Redesigning a minibinder for a rubrerythrin domain

The target is a rubrerythrin diiron-binding domain-containing protein from an Acidobacteriota bacterium.

Target sequence: MRYKRDRFPAERPRSRRRRPETTMGRTLDDLLGVAIDHEIASQRLYRRALERTTDGPARAFLESLIEEEQGHERTLRELREMAIWDGSVPVDDEDLFAAPSASHGEDGVPADAGLDTLLAFAIRREHRARMLFEQAARAARHPELVSLFEGLAREEAQHHRDIEGRFLRQQGRLGDEM

Starting binder: MSAAERVLIMLRIALERIRKLYRRLRAADDDDDDDDDDEVRELRRRIGKYMRMMRRLVPRLARVLERQQ

Modelled complex:
């Protein structure tokens, strides 16, 4: 007549016993934010380099780099907006997430820096961005996101080679110009 | 990887998400459940987010393809 109530099996709360504290709670979104900062810094350094460049082909080359970096920035911003990831990004190298120093002015580069200095700093930013993209590829769960990040990493590596080839070629050909 | 390929990847992922959300939306509407309003509203909000994203990405794809000419 009276129905007995038995204890139901306890609903087990999700075990969230542990975030990867070694990553300090970093996410793929955090990684993308740092990558965007590097892309913006590279663009700014290339614009400053453009101001110091009078050779028409060299100017066109720098303009193409800026345009490509703007495309990277747009891609990363769209990926952040999609918010298609969750969880933490395993951090293998803590230096990857180090923000550019803002305490010494913009991008950590003296305002009167010459062309060679600007390009050296831009190359370092592209190398850091490449490493972030490689880390993102390892962290991404969606196969097409992995391909996308691997592609971005290859493009950053290509920019580095193009800068070295352009300036090494110029230096090696200085005595050969008409 | 070309800029066009990157945009296509993002479009495919957005469409994939829309398809999954739309399937859930159809199931919620078909049940005639009294308590579906919050779920339906949230599903529509999420679909709208991806639709707006695609609306930005399609013209970007067109511009990128035109530059390849």
């Amino acid at each position: 007549m009276r129905y007995k109530r038995d204890r139901f099996p306890a609903e087990r709360p999700r075990s969230r016993r542990r975030r990867p504290e070694t990553t300090m709670g970093r996410t793929l979104d955090d990684l993308l934010g740092v990558a965007i900062d590097h892309e913006i810094a590279s663009q700014r350094l290339y614009r400053r380099a453009l101001e110091r460049t009078t050779d028409g082909p060299a100017r066109a080359f720098l303009e193409s780099l800026i345009e490509e970096e703007q495309g990277h920035e747009r891609t990363l911003r769209e990926l952040r907006e999609m918010a298609i990831w969750d969880g933490s990004v395993p951090v293998d190298d803590e230096d990857l997430f180090a923000a550019p120093s803002a305490s010494h002015g913009e991008d950590g580069v003296p305002a009167d820096a010459g062309l060679d200095t600007l390009l050296a700093f831009a190359i370092r930013r592209e190398h850091r961005a490449r490493m972030l993209f490689e880390q993102a590829a390892r962290a991404a769960r969606h196969p097409e996101l992995v391909s996308l990040f691997e592609g971005l990493a290859r493009e950053e590596a290509q920019h580095h080679r193009d800068i070295e080839g352009r300036f090494l070629r110029q230096q090696g050909r200085l005595g050969d110009e008409m | 990887m070309s800029a066009a390929e990157r945009v296509l990847i993002m479009l495919r992922i957005a469409l994939e998400r829309i398809r999954k959300l739309y399937r859930r939306l159809r199931a919620a509407d078909d049940d005639d459940d009294d308590d579906d309003d919050d779920e339906v509203r949230e599903l529509r909000r999420r679909i709208g987010k991806y639709m707006r994203m695609m609306r930005r990405l399609v013209p970007r794809l067109a511009r990128v393809l035109e530059r390849q000419q």

All the structures and binding effects described here are predicted by computation, and none has been measured.

The first step makes two replacements in the binder, Arg6→Asn/Arg56→Ala. Arg6, on the first helix, hydrogen-bonds to the target's Thr75, lies against Leu148 and Leu152, and forms a salt bridge with Glu155. Arg56, on the second helix, pairs with Glu78 and Glu81. (Throughout, residues numbered above 69 are the target's, and the rest are the binder's.) The variant scores far below the starting design, which remains the incumbent. No reliable bound structure emerges, probably because short, neutral side chains cannot stand in for arginines reaching toward acidic partners.

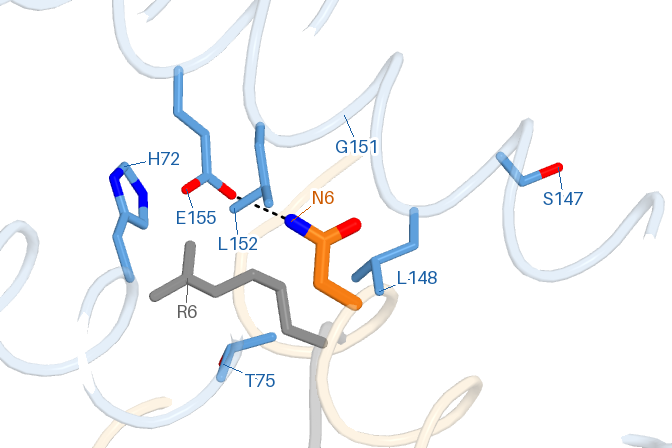
Arg6→Asn near the target's Thr75, Leu148, Leu152 and Glu155, with the old side chain gray, the new one orange and target residues blue. Here and below, any dashes link polar atoms that lie close in one sampled model; the discussion ignores those that don't recur across predictions.

Next comes Arg12→His/Ala14→Arg/Arg60→Gln. Arg12 forms a salt bridge with Glu144, Ala14 grazes Met82, and Arg60 rests against the similarly charged Arg74. The combination is computed to be highly unfavorable. The model cannot place the binder with confidence. Losing the Glu144 pairing or putting a bulky charge beside Met82 could each be responsible.

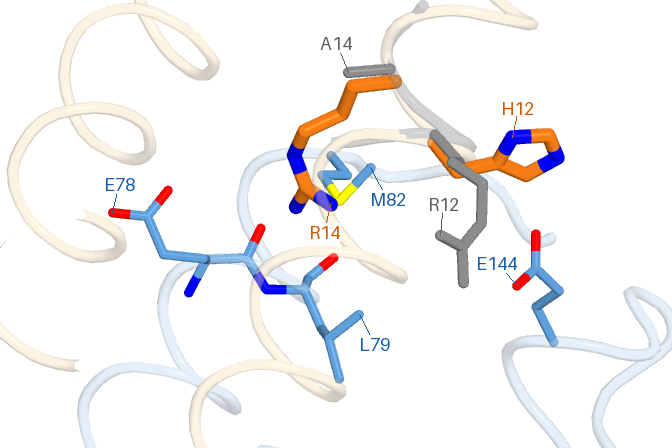
Arg12→His and Ala14→Arg, overlaid on the earlier pose, with the target's Glu78, Leu79, Met82 and Glu144.

Ile9→Leu alters a first-helix residue that sits against Glu144 and Leu148. Predicted binding falls sharply, and there is no dependable pose to inspect. Leucine differs from isoleucine only in its branching, so shape may matter here, but the contacts do not explain so large an effect.

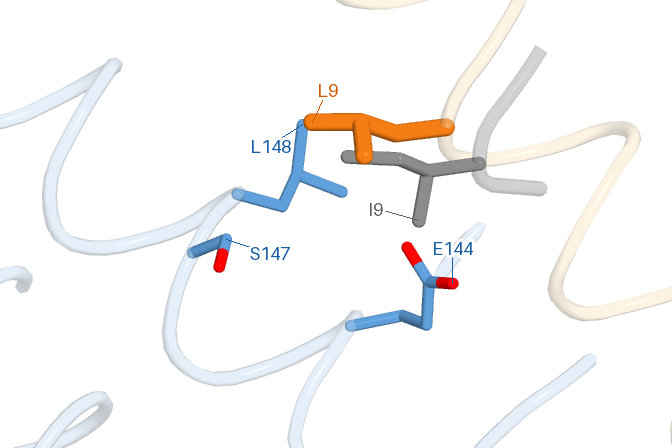
Ile9→Leu beside the target's Glu144, Ser147 and Leu148.

Arg12→Ile/Met53→Phe changes the partner of Glu144 along with a second-helix methionine lying on Glu81 and Met82. The modelled interface deteriorates badly. Phe53 keeps those neighbors and adds Glu78, while Ile12 makes no lasting contact. Leaving Glu144 without a positive partner is a plausible cause, though a rigid ring may also sit poorly at 53.

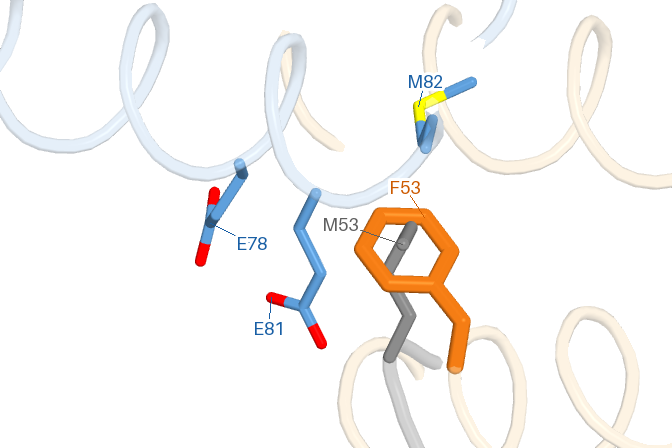
Met53→Phe with the target's Glu78, Glu81 and Met82.

In Ser2→Gln/Ile13→Phe/Arg60→Gln, the outgoing serine has no regular target contact, Ile13 nestles among Met82, His142 and Leu145, and Arg60 leans on Arg74. This variant underperforms in silico. Gln2 reaches Glu155, Phe13 adds Ile84, and Gln60 only brushes the surface. Meanwhile Glu16 loses its hydrogen bond to His142 and Arg17 leaves Ile84, hinting that the larger ring displaces its neighbors.

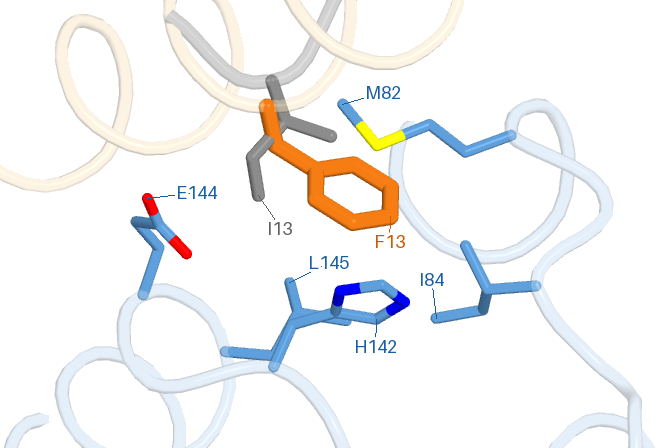
Ile13→Phe among the target's Met82, Ile84, His142 and Leu145.

Met53→Leu revisits the residue on Glu81 and Met82, this time alone. The replacement is predicted to be harmless but no advance, so the incumbent stands. Leucine gives up Glu81 and keeps Met82, suggesting that the hydrophobic contact is the more useful one.

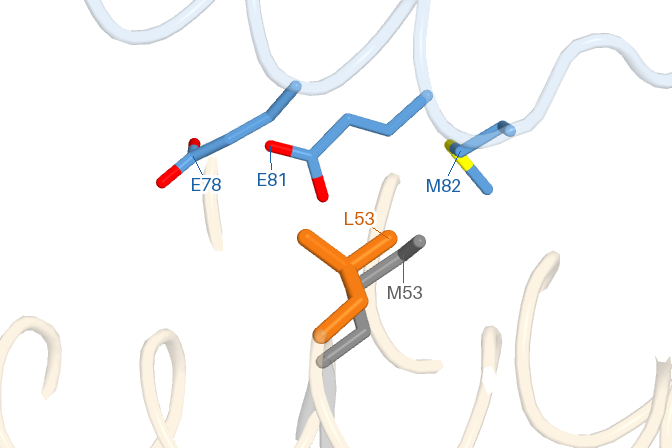
Met53→Leu next to the target's Glu78, Glu81 and Met82.

Glu16→Arg reverses the charge of a first-helix residue that hydrogen-bonds to His142. It scores below the incumbent. Arg16 retains that bond and gains a salt bridge with Glu144, so its contacts do not account for the drop. One possibility is crowding of positive charge, with Arg12 a helical turn away and Arg17 next door.

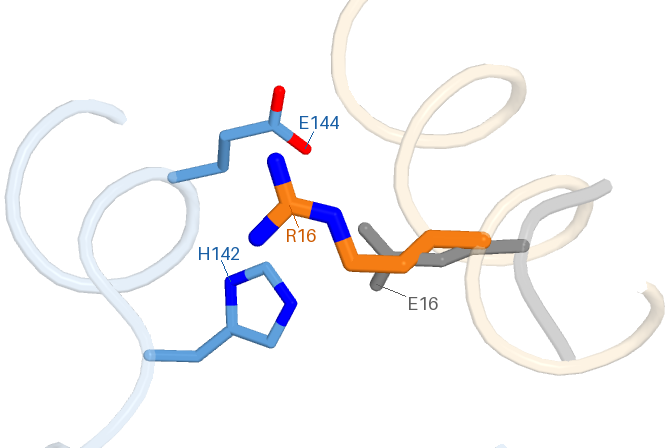
Glu16→Arg with the target's His142 and Glu144.

The following step is Arg6→Thr/Leu57→Trp/Arg60→Gln. Arg6 spans Thr75, Leu148, Leu152 and Glu155, Leu57 touches Glu78, and Arg60 meets Arg74. Together the replacements are predicted to be harmful. Thr6 reaches only Thr75, and Gln60 leaves the surface. Trp57 extends to Met82, while the binder's Met10 loses both Met82 and Leu79. The cost may lie in shortening position 6, in tryptophan intruding on Met10, or both.

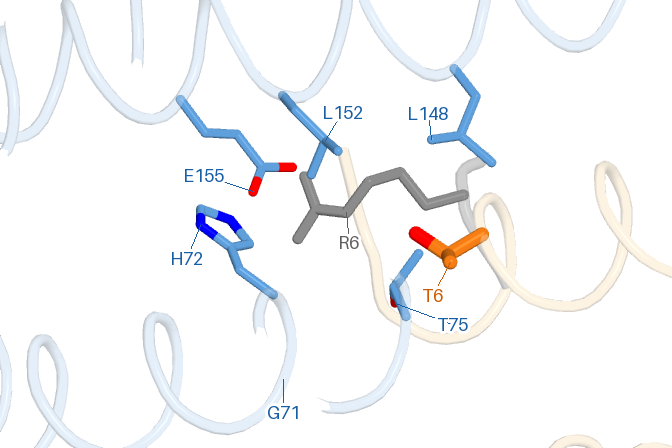
Arg6→Thr near the target's Thr75, Leu148, Leu152 and Glu155.

Arg12→Ile/Arg17→Asn replaces the arginine paired with Glu144 and the one resting on Ile84. The result underperforms severely in silico, and its pose is uncertain. Glu144 again has no obvious partner, and asparagine may be too short to cover Ile84.

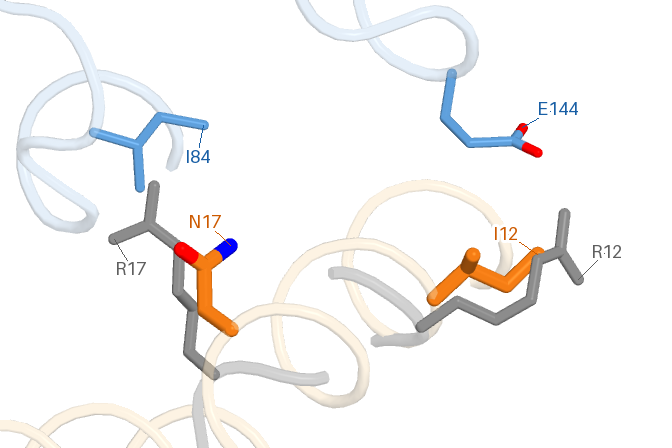
Arg12→Ile and Arg17→Asn with the target's Ile84 and Glu144.

Ile9→Lys/Met10→Val/Met53→His changes several hydrophobic contacts at once. Ile9 lies on Glu144 and Leu148, Met10 stretches across Thr75, Glu78, Leu79 and Met82, and Met53 covers Glu81 and Met82. The modelled interface deteriorates. Lys9 pairs with Glu144, hydrogen-bonds to Ser147 and still touches Leu148, while His53 bonds to Glu78 and the backbone of Glu81. Val10, however, only skims its neighbors, and Ile13 loses Met82. The new polar bonds probably cannot repay this looser central packing.

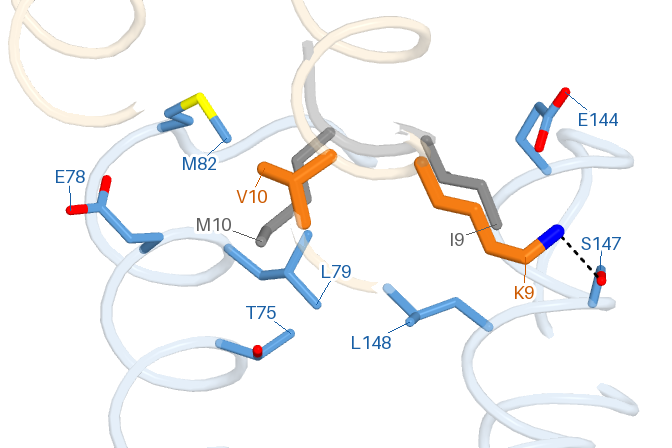
Ile9→Lys and Met10→Val with the target's Thr75, Leu79, Met82, Glu144 and Leu148.

Ala14→Glu/Arg17→Glu puts acids where alanine lightly touches Met82 and arginine lies against Ile84. This pair is computed to be strongly unfavorable. No convincing complex forms in the model. Carboxylates are costly to bury against hydrophobic side chains, and the target's nearby Glu78 and Glu81 may repel them too.

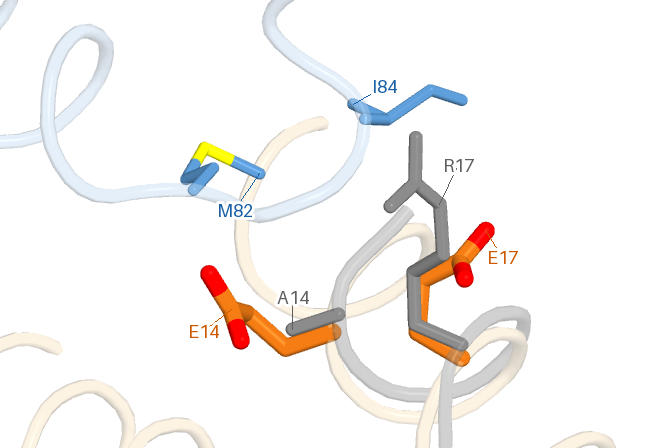
Ala14→Glu and Arg17→Glu beside the target's Met82 and Ile84.

Ile13→Gln/Arg56→His acts on the isoleucine among Met82, His142 and Leu145 and on the arginine bridging Glu78 and Glu81. The variant lands far below the incumbent, without a trustworthy pose. A polar amide likely suits that greasy site poorly, and histidine, shorter and mostly uncharged, is a weak substitute for arginine.

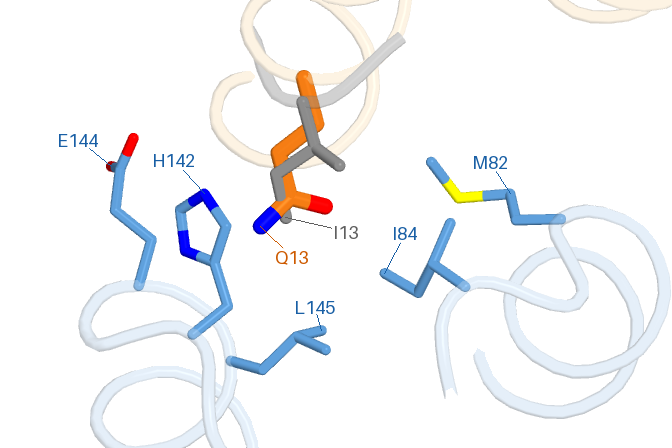
Ile13→Gln, overlaid on the earlier pose, with the target's Met82, His142 and Leu145.

Arg12→Lys/Arg56→Leu exchanges the residues that form salt bridges with Glu144 and with Glu78 and Glu81, respectively. The pair is predicted to be harmful. Lys12 preserves its bridge, but Leu56 has no stable contact, and Arg6 slips off Leu148. The lost charge at 56 is the likelier cause, although it is not tested alone.

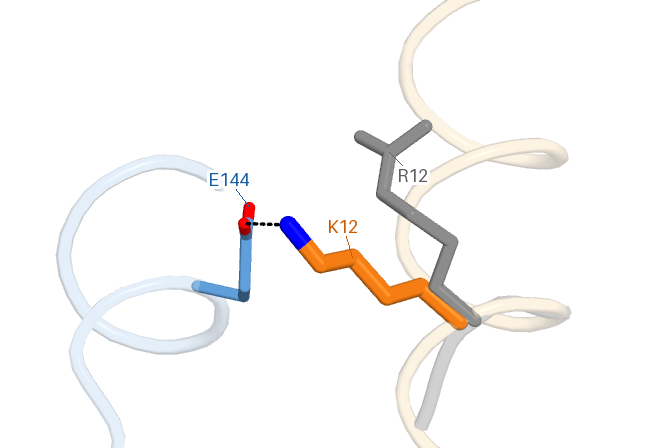
Arg12→Lys with the target's Glu144.

Glu16→Arg/Arg17→Gln changes adjacent residues, the first hydrogen-bonded to His142 and the second resting on Ile84. This design outperforms the starting binder in silico and becomes the incumbent. Arg16 takes over the Glu144 salt bridge from Arg12, and Gln17 keeps Ile84. Ile13 also gains Glu144, and Met53 gains Glu78. Since Glu16→Arg alone was unfavorable, Gln17 makes the difference in this setting, perhaps by easing the crowded positive charge while staying long enough to reach Ile84.

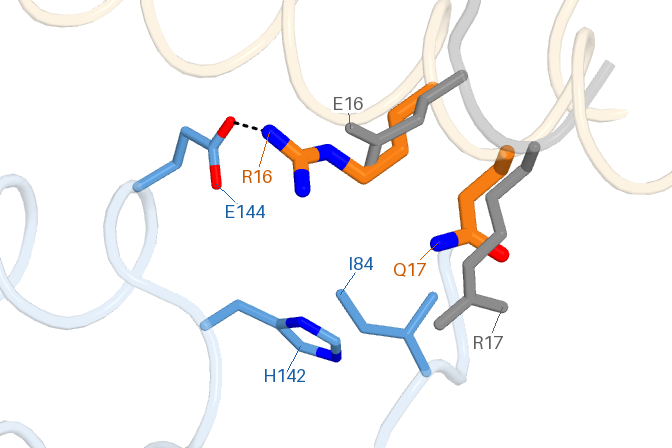
Glu16→Arg and Arg17→Gln with the target's Ile84, His142 and Glu144.

On this new background, Met54→Lys alters a second-helix residue with no persistent target contact. It is computed to be very unfavorable and is dropped. Lys54 does not engage the target either, so the interface offers no explanation. The methionine may help hold the binder's helices together, a job poorly suited to a charged residue.

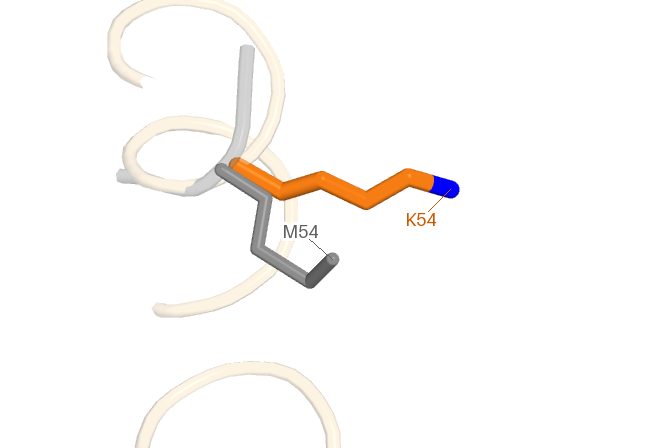
Met54→Lys, with the old binder overlaid on the new pose and no target residue near enough to draw.

Tyr50→Phe removes the hydroxyl from a second-helix residue that lies on Met82 and, in the starting design, hydrogen-bonds to its backbone. The modelled interface improves, and the replacement joins the incumbent. Phe50 stays on Met82 and now touches Ile84, while the binder's Met1 picks up Leu152. The hydrogen bond appears dispensable, and the ring may settle more easily on this hydrophobic patch without it.

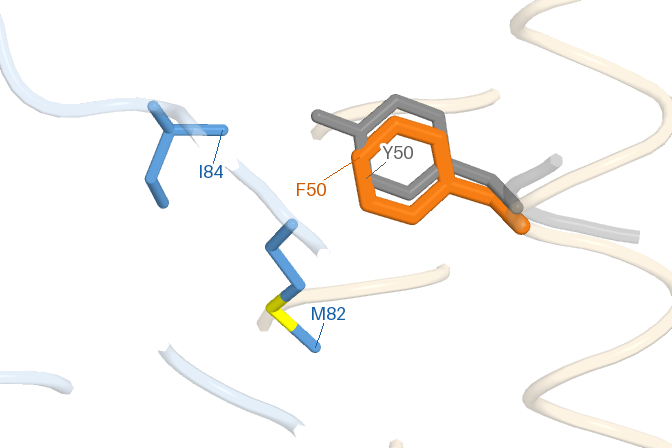
Tyr50→Phe against the target's Met82 and Ile84.

Ala14→Val/Phe50→Asn/Met53→Leu reworks the surroundings of Met82. Ala14 just reaches it, Phe50 covers it and Ile84, and Met53 lies across it, Glu78 and Glu81. The trio is predicted to be helpful, and all three are carried forward. Val14 now packs properly against Met82, Asn50 keeps Met82 but releases Ile84, and Leu53 holds Glu78 and Met82. Ile13 gains Leu79, and Gln17 hydrogen-bonds to the Met82 backbone. A smaller residue at 50 may let the first helix sit closer as valine fills a gap, but no single replacement can be credited.

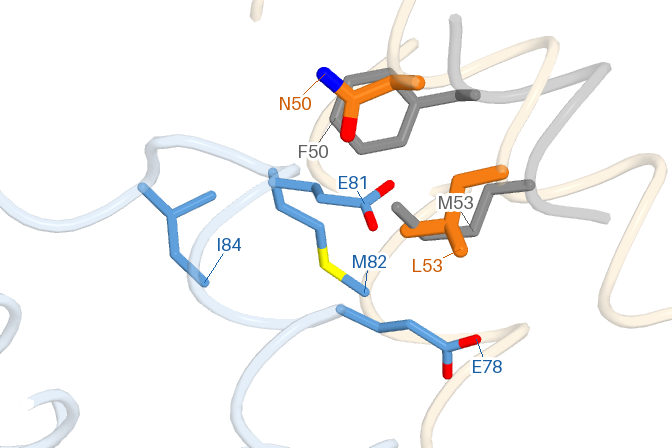
Phe50→Asn and Met53→Leu with the target's Glu78, Glu81, Met82 and Ile84.

Arg12→Ile is now tried alone, where Arg12 touches Glu144 without forming a salt bridge. The variant scores about level with the incumbent and is not adopted. Ile12 also rests on Glu144, while Ile13 loses Leu79 and Arg16 no longer packs against His142. The contrast with the earlier Ile12 variants suggests that charge at 12 matters less once Arg16 pairs with Glu144, though those variants carried other replacements too.

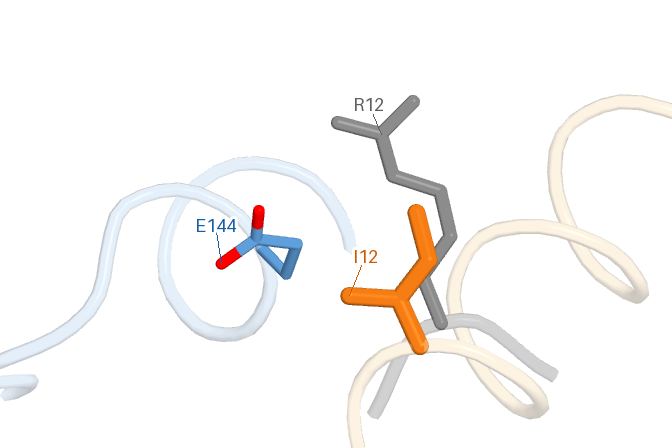
Arg12→Ile beside the target's Glu144.

The best design overall carries Ala14→Val/Glu16→Arg/Arg17→Gln/Tyr50→Asn/Met53→Leu. It scores far above the starting binder, and its interface is predicted with confidence.

Final binder: MSAAERVLIMLRIVLRQIRKLYRRLRAADDDDDDDDDDEVRELRRRIGKNMRLMRRLVPRLARVLERQQ

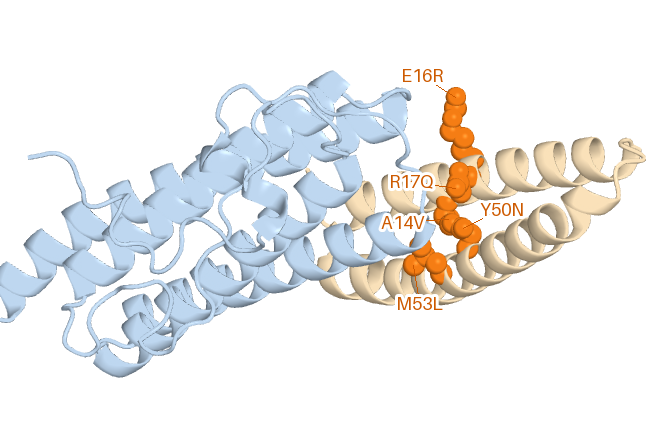
The final complex, with the target pale blue, the binder pale orange and the side chains that differ from the start as orange spheres.

For this target, the predictions favor a hydrophobic center built around its Leu79, Met82, Leu145 and Leu148. On the binder, that means isoleucine at 9 and 13, a long methionine at 10, valine at 14, and leucine or methionine at 53. Position 50 touches Met82 but need not be aromatic, at least alongside Val14 and Leu53.

Around that center, they favor long, positive side chains facing the target's acids: Arg6 for Glu155, Arg56 for Glu78 and Glu81, and a partner for Glu144. Arg16 fills that role well when accompanied by a neutral Gln17, which covers Ile84 and bonds to the Met82 backbone. Arg60 stays despite the nearby Arg74, and pairs with Glu78 in the final model.

The clearest things to avoid are leucine at 9, lysine at 54 and adding Arg16 while Arg17 remains. Combined replacements also argue, less directly, against shortening 6, 10 or 56, putting a polar or bulky residue at 13, and placing charges at 14 or an acid at 17.